A lysine midway along the target's first helix stands out at this binding site, meeting two acidic side chains of the antibody at once. More lysines and an arginine line the same helix, and a neighbouring strand offers nonpolar and aromatic surface. The target is a bacterial polymerase nucleotidyl transferase domain-containing protein, and the binder is an antibody Fv. All structures and binding effects described here are predicted by computation, not measured in a laboratory.

Target sequence: MDRKKIDRIIKIYLKDLSKKIKVDKAILFGSAVSGRVSSDSDIDLLILSAAFTKMSSSERFDLLYSSRQSDETQMTPMDIFGLTLQEFGQASSLTIAGEIKETGREVYFS

Starting design: VH: QVQLVQSGAEVKKPGASVKVSCKAFGYTFTNYDIHWVRQAPGQGLEWVGWIDPKNGVTNYAQKFQGRVTMTRDTSISTAYMELSRLRSDDTAVYYCARELVYLDAFDIWGQGTMVTVSS VL: DIQMTQSPSSVSASVGDRVTIACRASESLLNYANWYQQRPGKAPQLLIYADDELASGVPSRFSGSGSGTDFTLTINSLQPEDFATYYCQQGDGLRFTFGGGTKLEIK

Co-folded model of the target and the binder:
Amino acid sequence: MDRKKIDRIIKIYLKDLSKKIKVDKAILFGSAVSGRVSSDSDIDLLILSAAFTKMSSSERFDLLYSSRQSDETQMTPMDIFGLTLQEFGQASSLTIAGEIKETGREVYFS
Amino acid sequence: QVQLVQSGAEVKKPGASVKVSCKAFGYTFTNYDIHWVRQAPGQGLEWVGWIDPKNGVTNYAQKFQGRVTMTRDTSISTAYMELSRLRSDDTAVYYCARELVYLDAFDIWGQGTMVTVSS
Amino acid sequence: DIQMTQSPSSVSASVGDRVTIACRASESLLNYANWYQQRPGKAPQLLIYADDELASGVPSRFSGSGSGTDFTLTINSLQPEDFATYYCQQGDGLRFTFGGGTKLEIK
């Protein structure tokens, strides 16, 4: 999937998500950043929001995945994760969050 | 025919508020975000904010936070922009515009509403 | 906030000339520019969206391109109706910014 199409799908997703919660930051990672085409997911996206402070992992999952409200976002394989800025800042370098800190591409900040 | 039709010109004193309307024709009003863009005399375009008519969610440019309120009435396919605590540098033509779905581009514009703020 | 720097602020040209207008974004995030034409006393009209897609009814003498933070509008073989002000615009889906404009005047 080319970069222009990836960026368009991210814009669509973030607009729909932002109608539900305030998004503080969004970071693209995984195959879309590295260029590895063998990933099961075309788009791997980390959403940072203070709104997640009051949400369980399952509540975050439901919110993030139900925010795929267009054909473009529903038809594109996406892995979507949610952390607070504090949780992300405290994450160990040995976790997926640590990898995102080192290799992720920031695609949105408020 | 797809169009946006705005309310007429307004003359206000500093400290007052103004509310401009934007009525949609020829398309499903709730399917497209409505943006407001202003243009001071002889100046460029300045984005003010948007509203999603379906659910009333808004997002405002930082410069206008705390002074602008965008609303809509879906029963009459009309969006509104209210700007409070008016100053002389708020004198401008105020446009509403429809965003092309998911393209960040404004394909249909209203005719503009001149708002003049003077003592 | 993303800022858009547009250049030149004005240009004088003749019918038949080729004109290029540049726009630069302060950040390289979600990298599309849209372009508008505004004739005196009129609302803006969309010319180009998503860097290089012509809006409906726009003549093929208009073209756009973009890469990273740098975007251009090119008008090949200017016509009398092309003397207007041109604006670039960018958005990230949530926040939107216009360039300062380029006034295209007849020489």

Numbering is sequential along each chain, which makes that lysine Lys15. Binder residues are marked heavy-chain or light-chain, and unmarked residues belong to the target.

## Variant 1: light-chain Arg95

The variant with methionine in place of light-chain Arg95 is predicted to be a weaker binder than the starting design. The arginine lies against the target's Tyr108 and hydrogen-bonds to the backbone of Phe109. With methionine, the binder cannot be placed reliably. Methionine is also long and flexible, but its side chain donates no hydrogen bond, which may account for the loss.

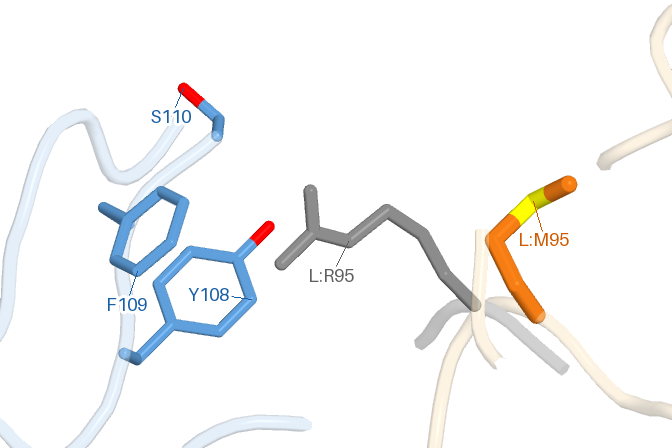
Methionine (new side chain, orange) in place of light-chain Arg95 (old side chain, gray), with target residues Tyr108, Phe109 and Ser110 in blue. Only one of the repeated predictions is pictured each time, with dashes for its possible hydrogen bonds; the discussion ignores those that don't recur across predictions.

## Variant 2: light-chain Gly93

Once glutamine is introduced in place of light-chain Gly93, the predicted interaction weakens greatly. The glycine only grazes Lys15, and the variant yields no trustworthy bound structure. A long, polar side chain may be hard to accommodate here, since a buried amide needs hydrogen-bond partners.

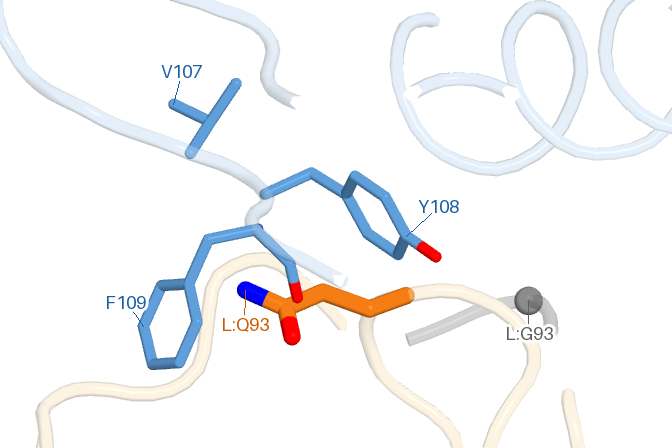
Glutamine in place of light-chain Gly93, laid onto the earlier design's pose beside target Val107, Tyr108 and Phe109.

## Variant 3: light-chain Leu29 and Asn31

With alanine in place of light-chain Leu29 and lysine in place of light-chain Asn31, the computed result is parity with the starting design. The leucine rests on Val107 and Phe109, whereas alanine just reaches Arg105 and Val107. The asparagine has no lasting contact, and its replacement merely brushes Lys11. Light-chain Leu30 also stops packing against Lys11. Either the lost packing matters little or the two substitutions offset each other.

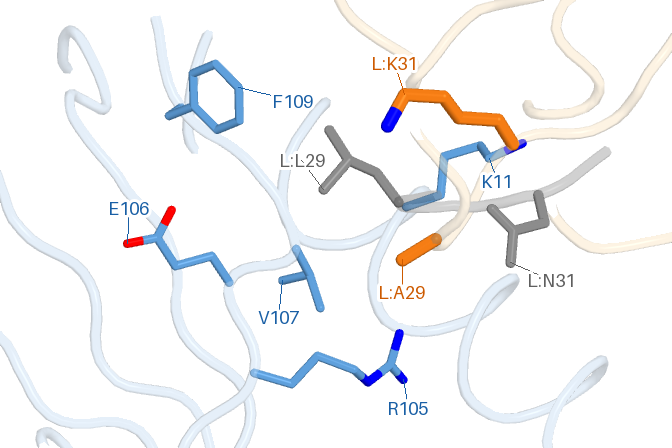
Alanine and lysine in place of light-chain Leu29 and Asn31, with target Lys11, Arg105, Glu106, Val107 and Phe109.

## Variant 4: light-chain Leu29

With phenylalanine in place of light-chain Leu29, predicted binding is essentially unaffected. The ring keeps the contact with Phe109 but gives up Val107. Pairing two aromatic side chains apparently offers no net advantage here.

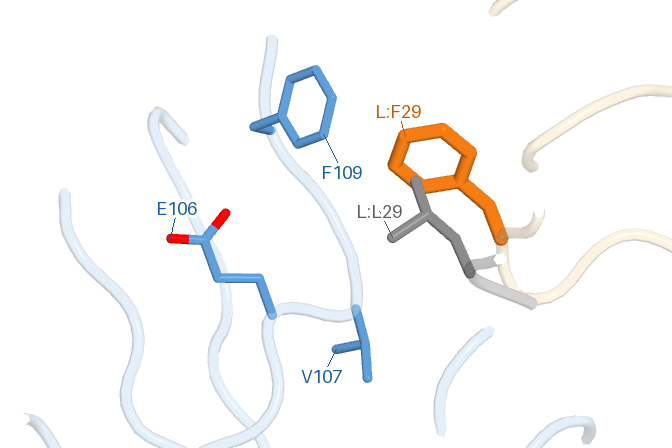
Phenylalanine in place of light-chain Leu29, with target Glu106, Val107 and Phe109.

## Variant 5: heavy-chain Trp50

The variant with glutamine in place of heavy-chain Trp50 is expected to bind the target worse. The indole lies against Lys19, offering a broad face to the lysine's hydrocarbon stem. With glutamine, the bound arrangement is uncertain. The smaller, polar side chain may sacrifice both that surface and support for the surrounding antibody loops.

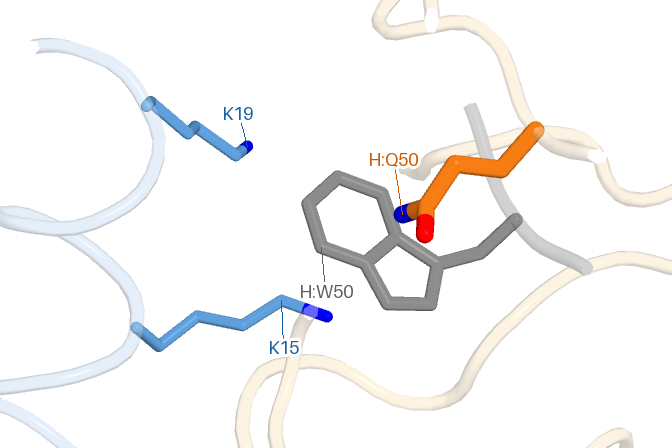
Glutamine in place of heavy-chain Trp50, with target Lys15 and Lys19.

## Variant 6: heavy-chain Glu99

If tyrosine is tested in place of heavy-chain Glu99, it is predicted to come out far behind the starting design. The glutamate forms a salt bridge with Lys15, and no dependable complex emerges for the variant. Removing the negative charge while inserting a bulky ring is a plausible cause.

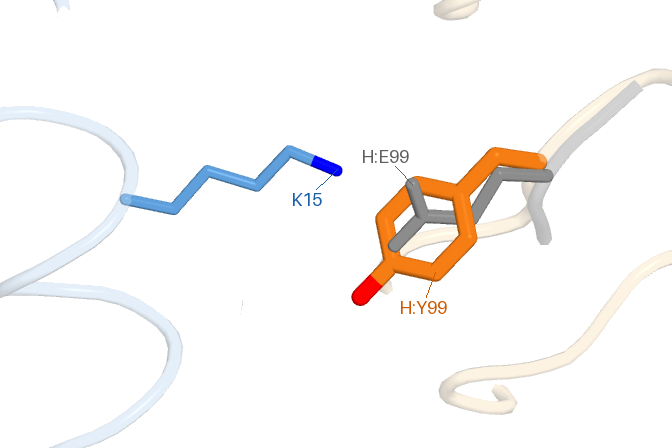
Tyrosine in place of heavy-chain Glu99, laid onto the earlier design's pose beside target Lys15.

## Variant 7: light-chain Leu29

The variant with valine in place of light-chain Leu29 is much like the starting design in predicted binding. The shorter side chain loses Val107 and Phe109 and finds no other stable partner. This suggests that the leucine's packing contributes little.

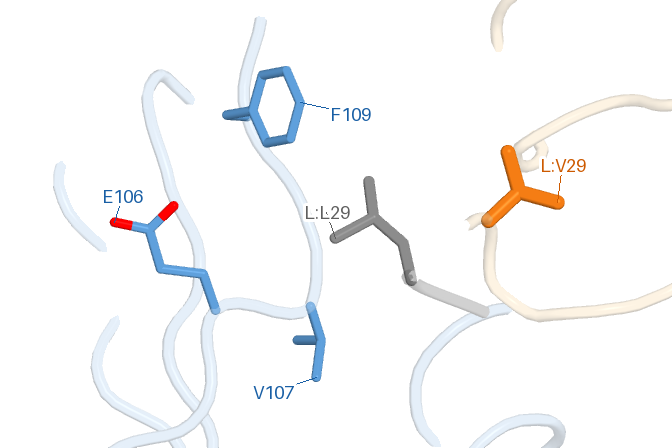
Valine in place of light-chain Leu29, with target Glu106, Val107 and Phe109.

## Variant 8: light-chain Leu29

Once tyrosine is introduced in place of light-chain Leu29, the modelled interaction persists at about the same strength. Tyrosine only skims Val107 and Phe109, where leucine packs against both. Small and large side chains thus fare alike, as is common at the rim of an interface. The starting design remains the best design so far.

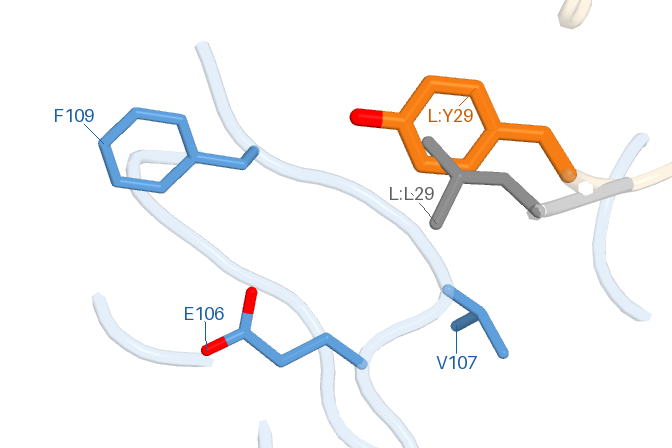
Tyrosine in place of light-chain Leu29, with target Glu106, Val107 and Phe109.

## Variant 9: light-chain Gly93

For valine in place of light-chain Gly93, the predicted result is a gain in binding over the starting design. Where glycine hardly reaches Lys15, valine nestles against Leu14, Lys15 and Tyr108, spanning helix and strand. The gain comes even though heavy-chain Tyr102 loses its hydrogen bond and packing with Asp16. Taken with the glutamine result, this suggests a space suited to a compact, nonpolar group. The valine is carried forward.

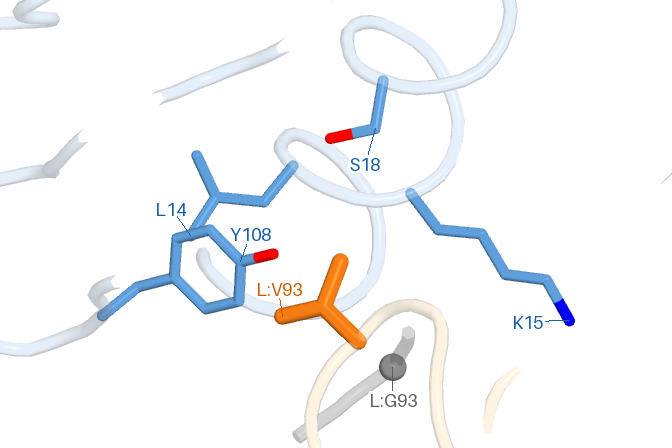
Valine in place of light-chain Gly93, with target Leu14, Lys15, Ser18 and Tyr108.

## Variant 10: light-chain Leu30

With glutamine in place of light-chain Leu30, predicted binding suffers relative to the best design so far. The leucine sits among Asp7, Ile10, Lys11 and Val107 and makes a backbone hydrogen bond with Lys11. Glutamine holds none of these contacts, probably because its amide is a poor match for the nonpolar surface of Ile10 and Val107. The leucine stays.

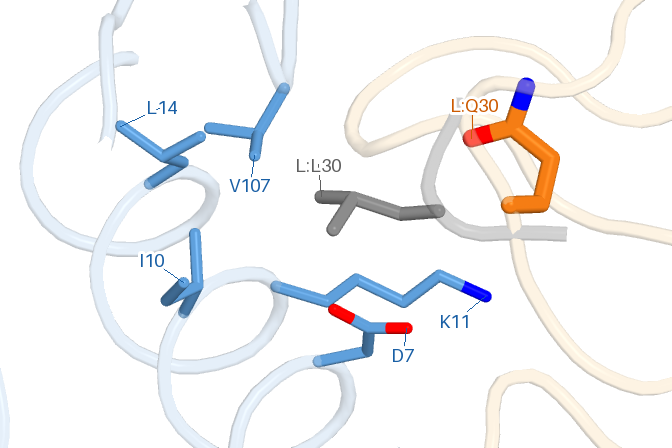
Glutamine in place of light-chain Leu30, with target Asp7, Ile10, Lys11, Leu14 and Val107.

## Variant 11: heavy-chain Leu103 and light-chain Tyr32

The variant with aspartate in place of heavy-chain Leu103 and phenylalanine in place of light-chain Tyr32 is expected to bind the target better. The leucine simply leans on Arg8, whereas aspartate answers its charge with a salt bridge. The tyrosine rests on Lys11 in the preceding best design, while phenylalanine, lacking the hydroxyl, lies against Lys4, Asp7 and Arg8. Either substitution could help, and their contributions cannot be separated. Both are carried forward.

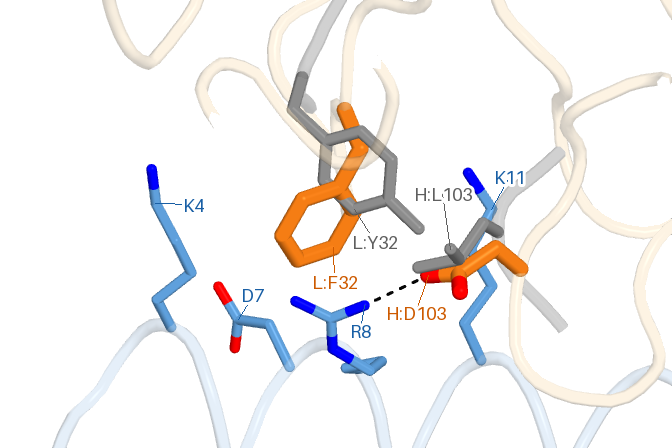
Aspartate in place of heavy-chain Leu103 and phenylalanine in place of light-chain Tyr32, with target Lys4, Asp7, Arg8 and Lys11.

## Variant 12: heavy-chain Asp33

If proline is tested in place of heavy-chain Asp33, it is predicted to come out about level with the best design so far. The aspartate's salt bridges to Lys15 and Lys19 disappear, and proline makes no persistent contact. Heavy-chain Trp50 and heavy-chain Asp52 also let go of Lys19.

Meanwhile, heavy-chain Asp104 gains a salt bridge to Lys15, and heavy-chain Tyr102 recovers its hydrogen bond and packing with Asp16. These gains may balance the losses. The aspartate is retained.

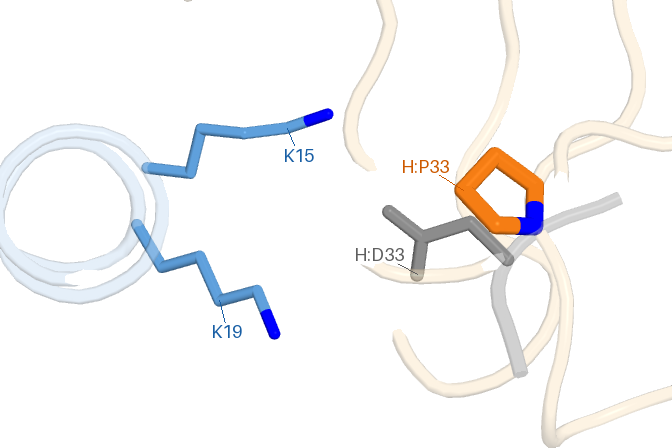
Proline in place of heavy-chain Asp33, with target Lys15 and Lys19.

## Variant 13: light-chain Leu94

The variant with isoleucine in place of light-chain Leu94 is predicted to be a stronger binder than the best design so far. Leucine packs against Ser18, while isoleucine makes only glancing contact with Ser18 and Tyr108. These contacts do not explain the improvement. The isoleucine is carried forward.

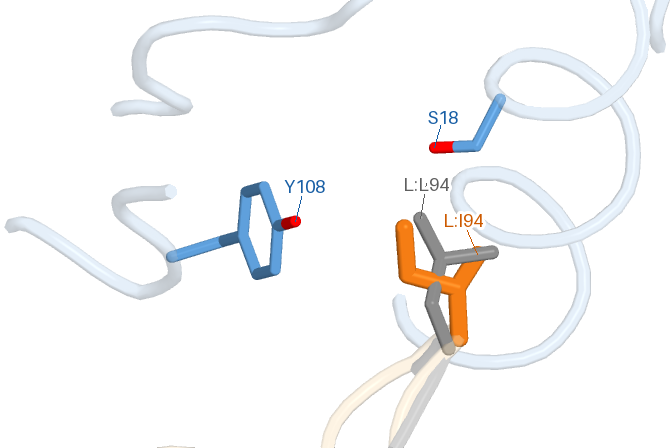
Isoleucine in place of light-chain Leu94, with target Ser18 and Tyr108.

## Variant 14: heavy-chain Glu99

Once histidine is introduced in place of heavy-chain Glu99, the computed interaction weakens. Histidine touches Lys15 and hydrogen-bonds to it, but the salt bridge is gone. Light-chain Phe32 gains packing against Lys11, while light-chain Asp51 loses its packing against Lys4. Heavy-chain Tyr102 also loses Ser70 and a backbone hydrogen bond with Arg8. Since tyrosine and histidine both fall short, the position appears to favor a negative charge, and the glutamate stays.

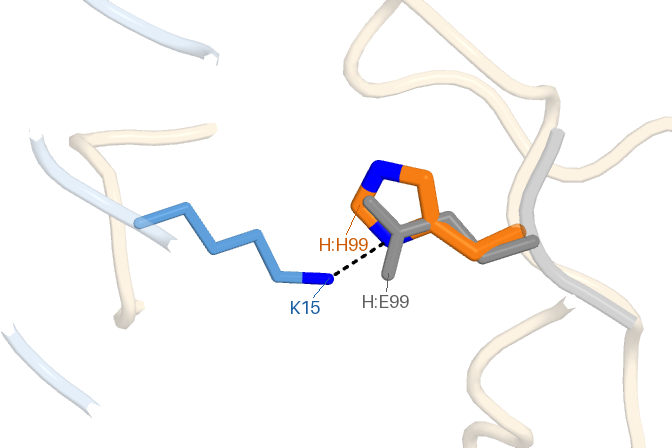
Histidine in place of heavy-chain Glu99, with target Lys15.

## Variant 15: light-chain Leu30 and Asp51

For aspartate in place of light-chain Leu30 together with glutamate in place of light-chain Asp51, the predicted result is a large loss relative to the best design so far. The new aspartate forms a salt bridge with Arg105, but it forfeits the leucine's contacts and sits near the like charge of Asp7. The glutamate keeps neither the packing nor the salt bridge that light-chain Asp51 makes with Lys4. Elsewhere, light-chain Phe32 loses Asp7, and light-chain Asn31 gains a hydrogen bond to Lys11.

Lost packing and charge repulsion probably contribute, although neither substitution can be blamed alone. Neither is kept.

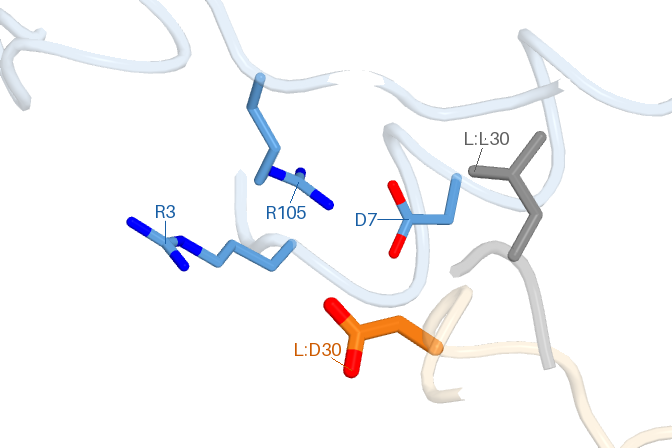
Aspartate in place of light-chain Leu30, with the old binder laid onto the new pose beside target Arg3, Asp7 and Arg105.

## What the predictions favor

The best design overall is variant 13, which is predicted to bind far better than the starting design. It carries valine in place of light-chain Gly93, phenylalanine in place of light-chain Tyr32, isoleucine in place of light-chain Leu94 and aspartate in place of heavy-chain Leu103.

Final design: VH: QVQLVQSGAEVKKPGASVKVSCKAFGYTFTNYDIHWVRQAPGQGLEWVGWIDPKNGVTNYAQKFQGRVTMTRDTSISTAYMELSRLRSDDTAVYYCARELVYDDAFDIWGQGTMVTVSS VL: DIQMTQSPSSVSASVGDRVTIACRASESLLNFANWYQQRPGKAPQLLIYADDELASGVPSRFSGSGSGTDFTLTINSLQPEDFATYYCQQGDVIRFTFGGGTKLEIK

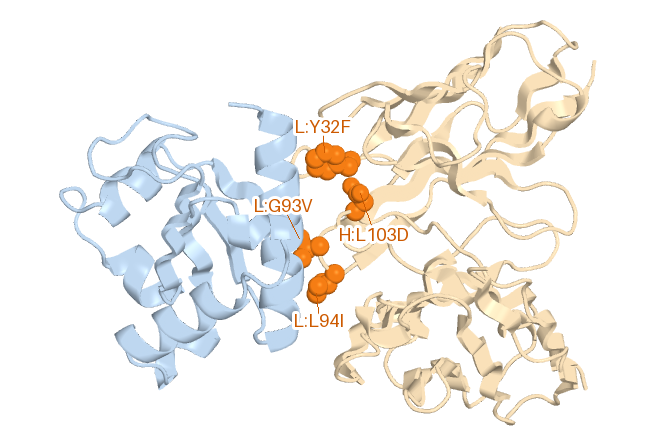
The whole final complex, with the target pale blue, the binder pale orange and the side chains that differ from the start as orange spheres.

The predictions favor acidic side chains facing the target's basic helix. The clearest case is heavy-chain Glu99 opposite Lys15. The modelled complex also pairs heavy-chain Asp103 with Arg8, heavy-chain Asp104 with Lys11, heavy-chain Asp52 with Lys19, and light-chain Asp51 and Asp52 with Lys4, though none of these is tested alone.

Between the charges, the predictions favor nonpolar packing: leucine at light-chain position 30, a compact valine at light-chain position 93 and tryptophan at heavy-chain position 50. Light-chain Phe32 is supported only together with heavy-chain Asp103, and light-chain Ile94 is preferred for no evident reason. Light-chain position 29 tolerates varied side chains, and heavy-chain position 33 accepts proline. The substitutions to avoid are polar or charged groups at the three packing positions, uncharged rings in place of heavy-chain Glu99, and methionine in place of light-chain Arg95.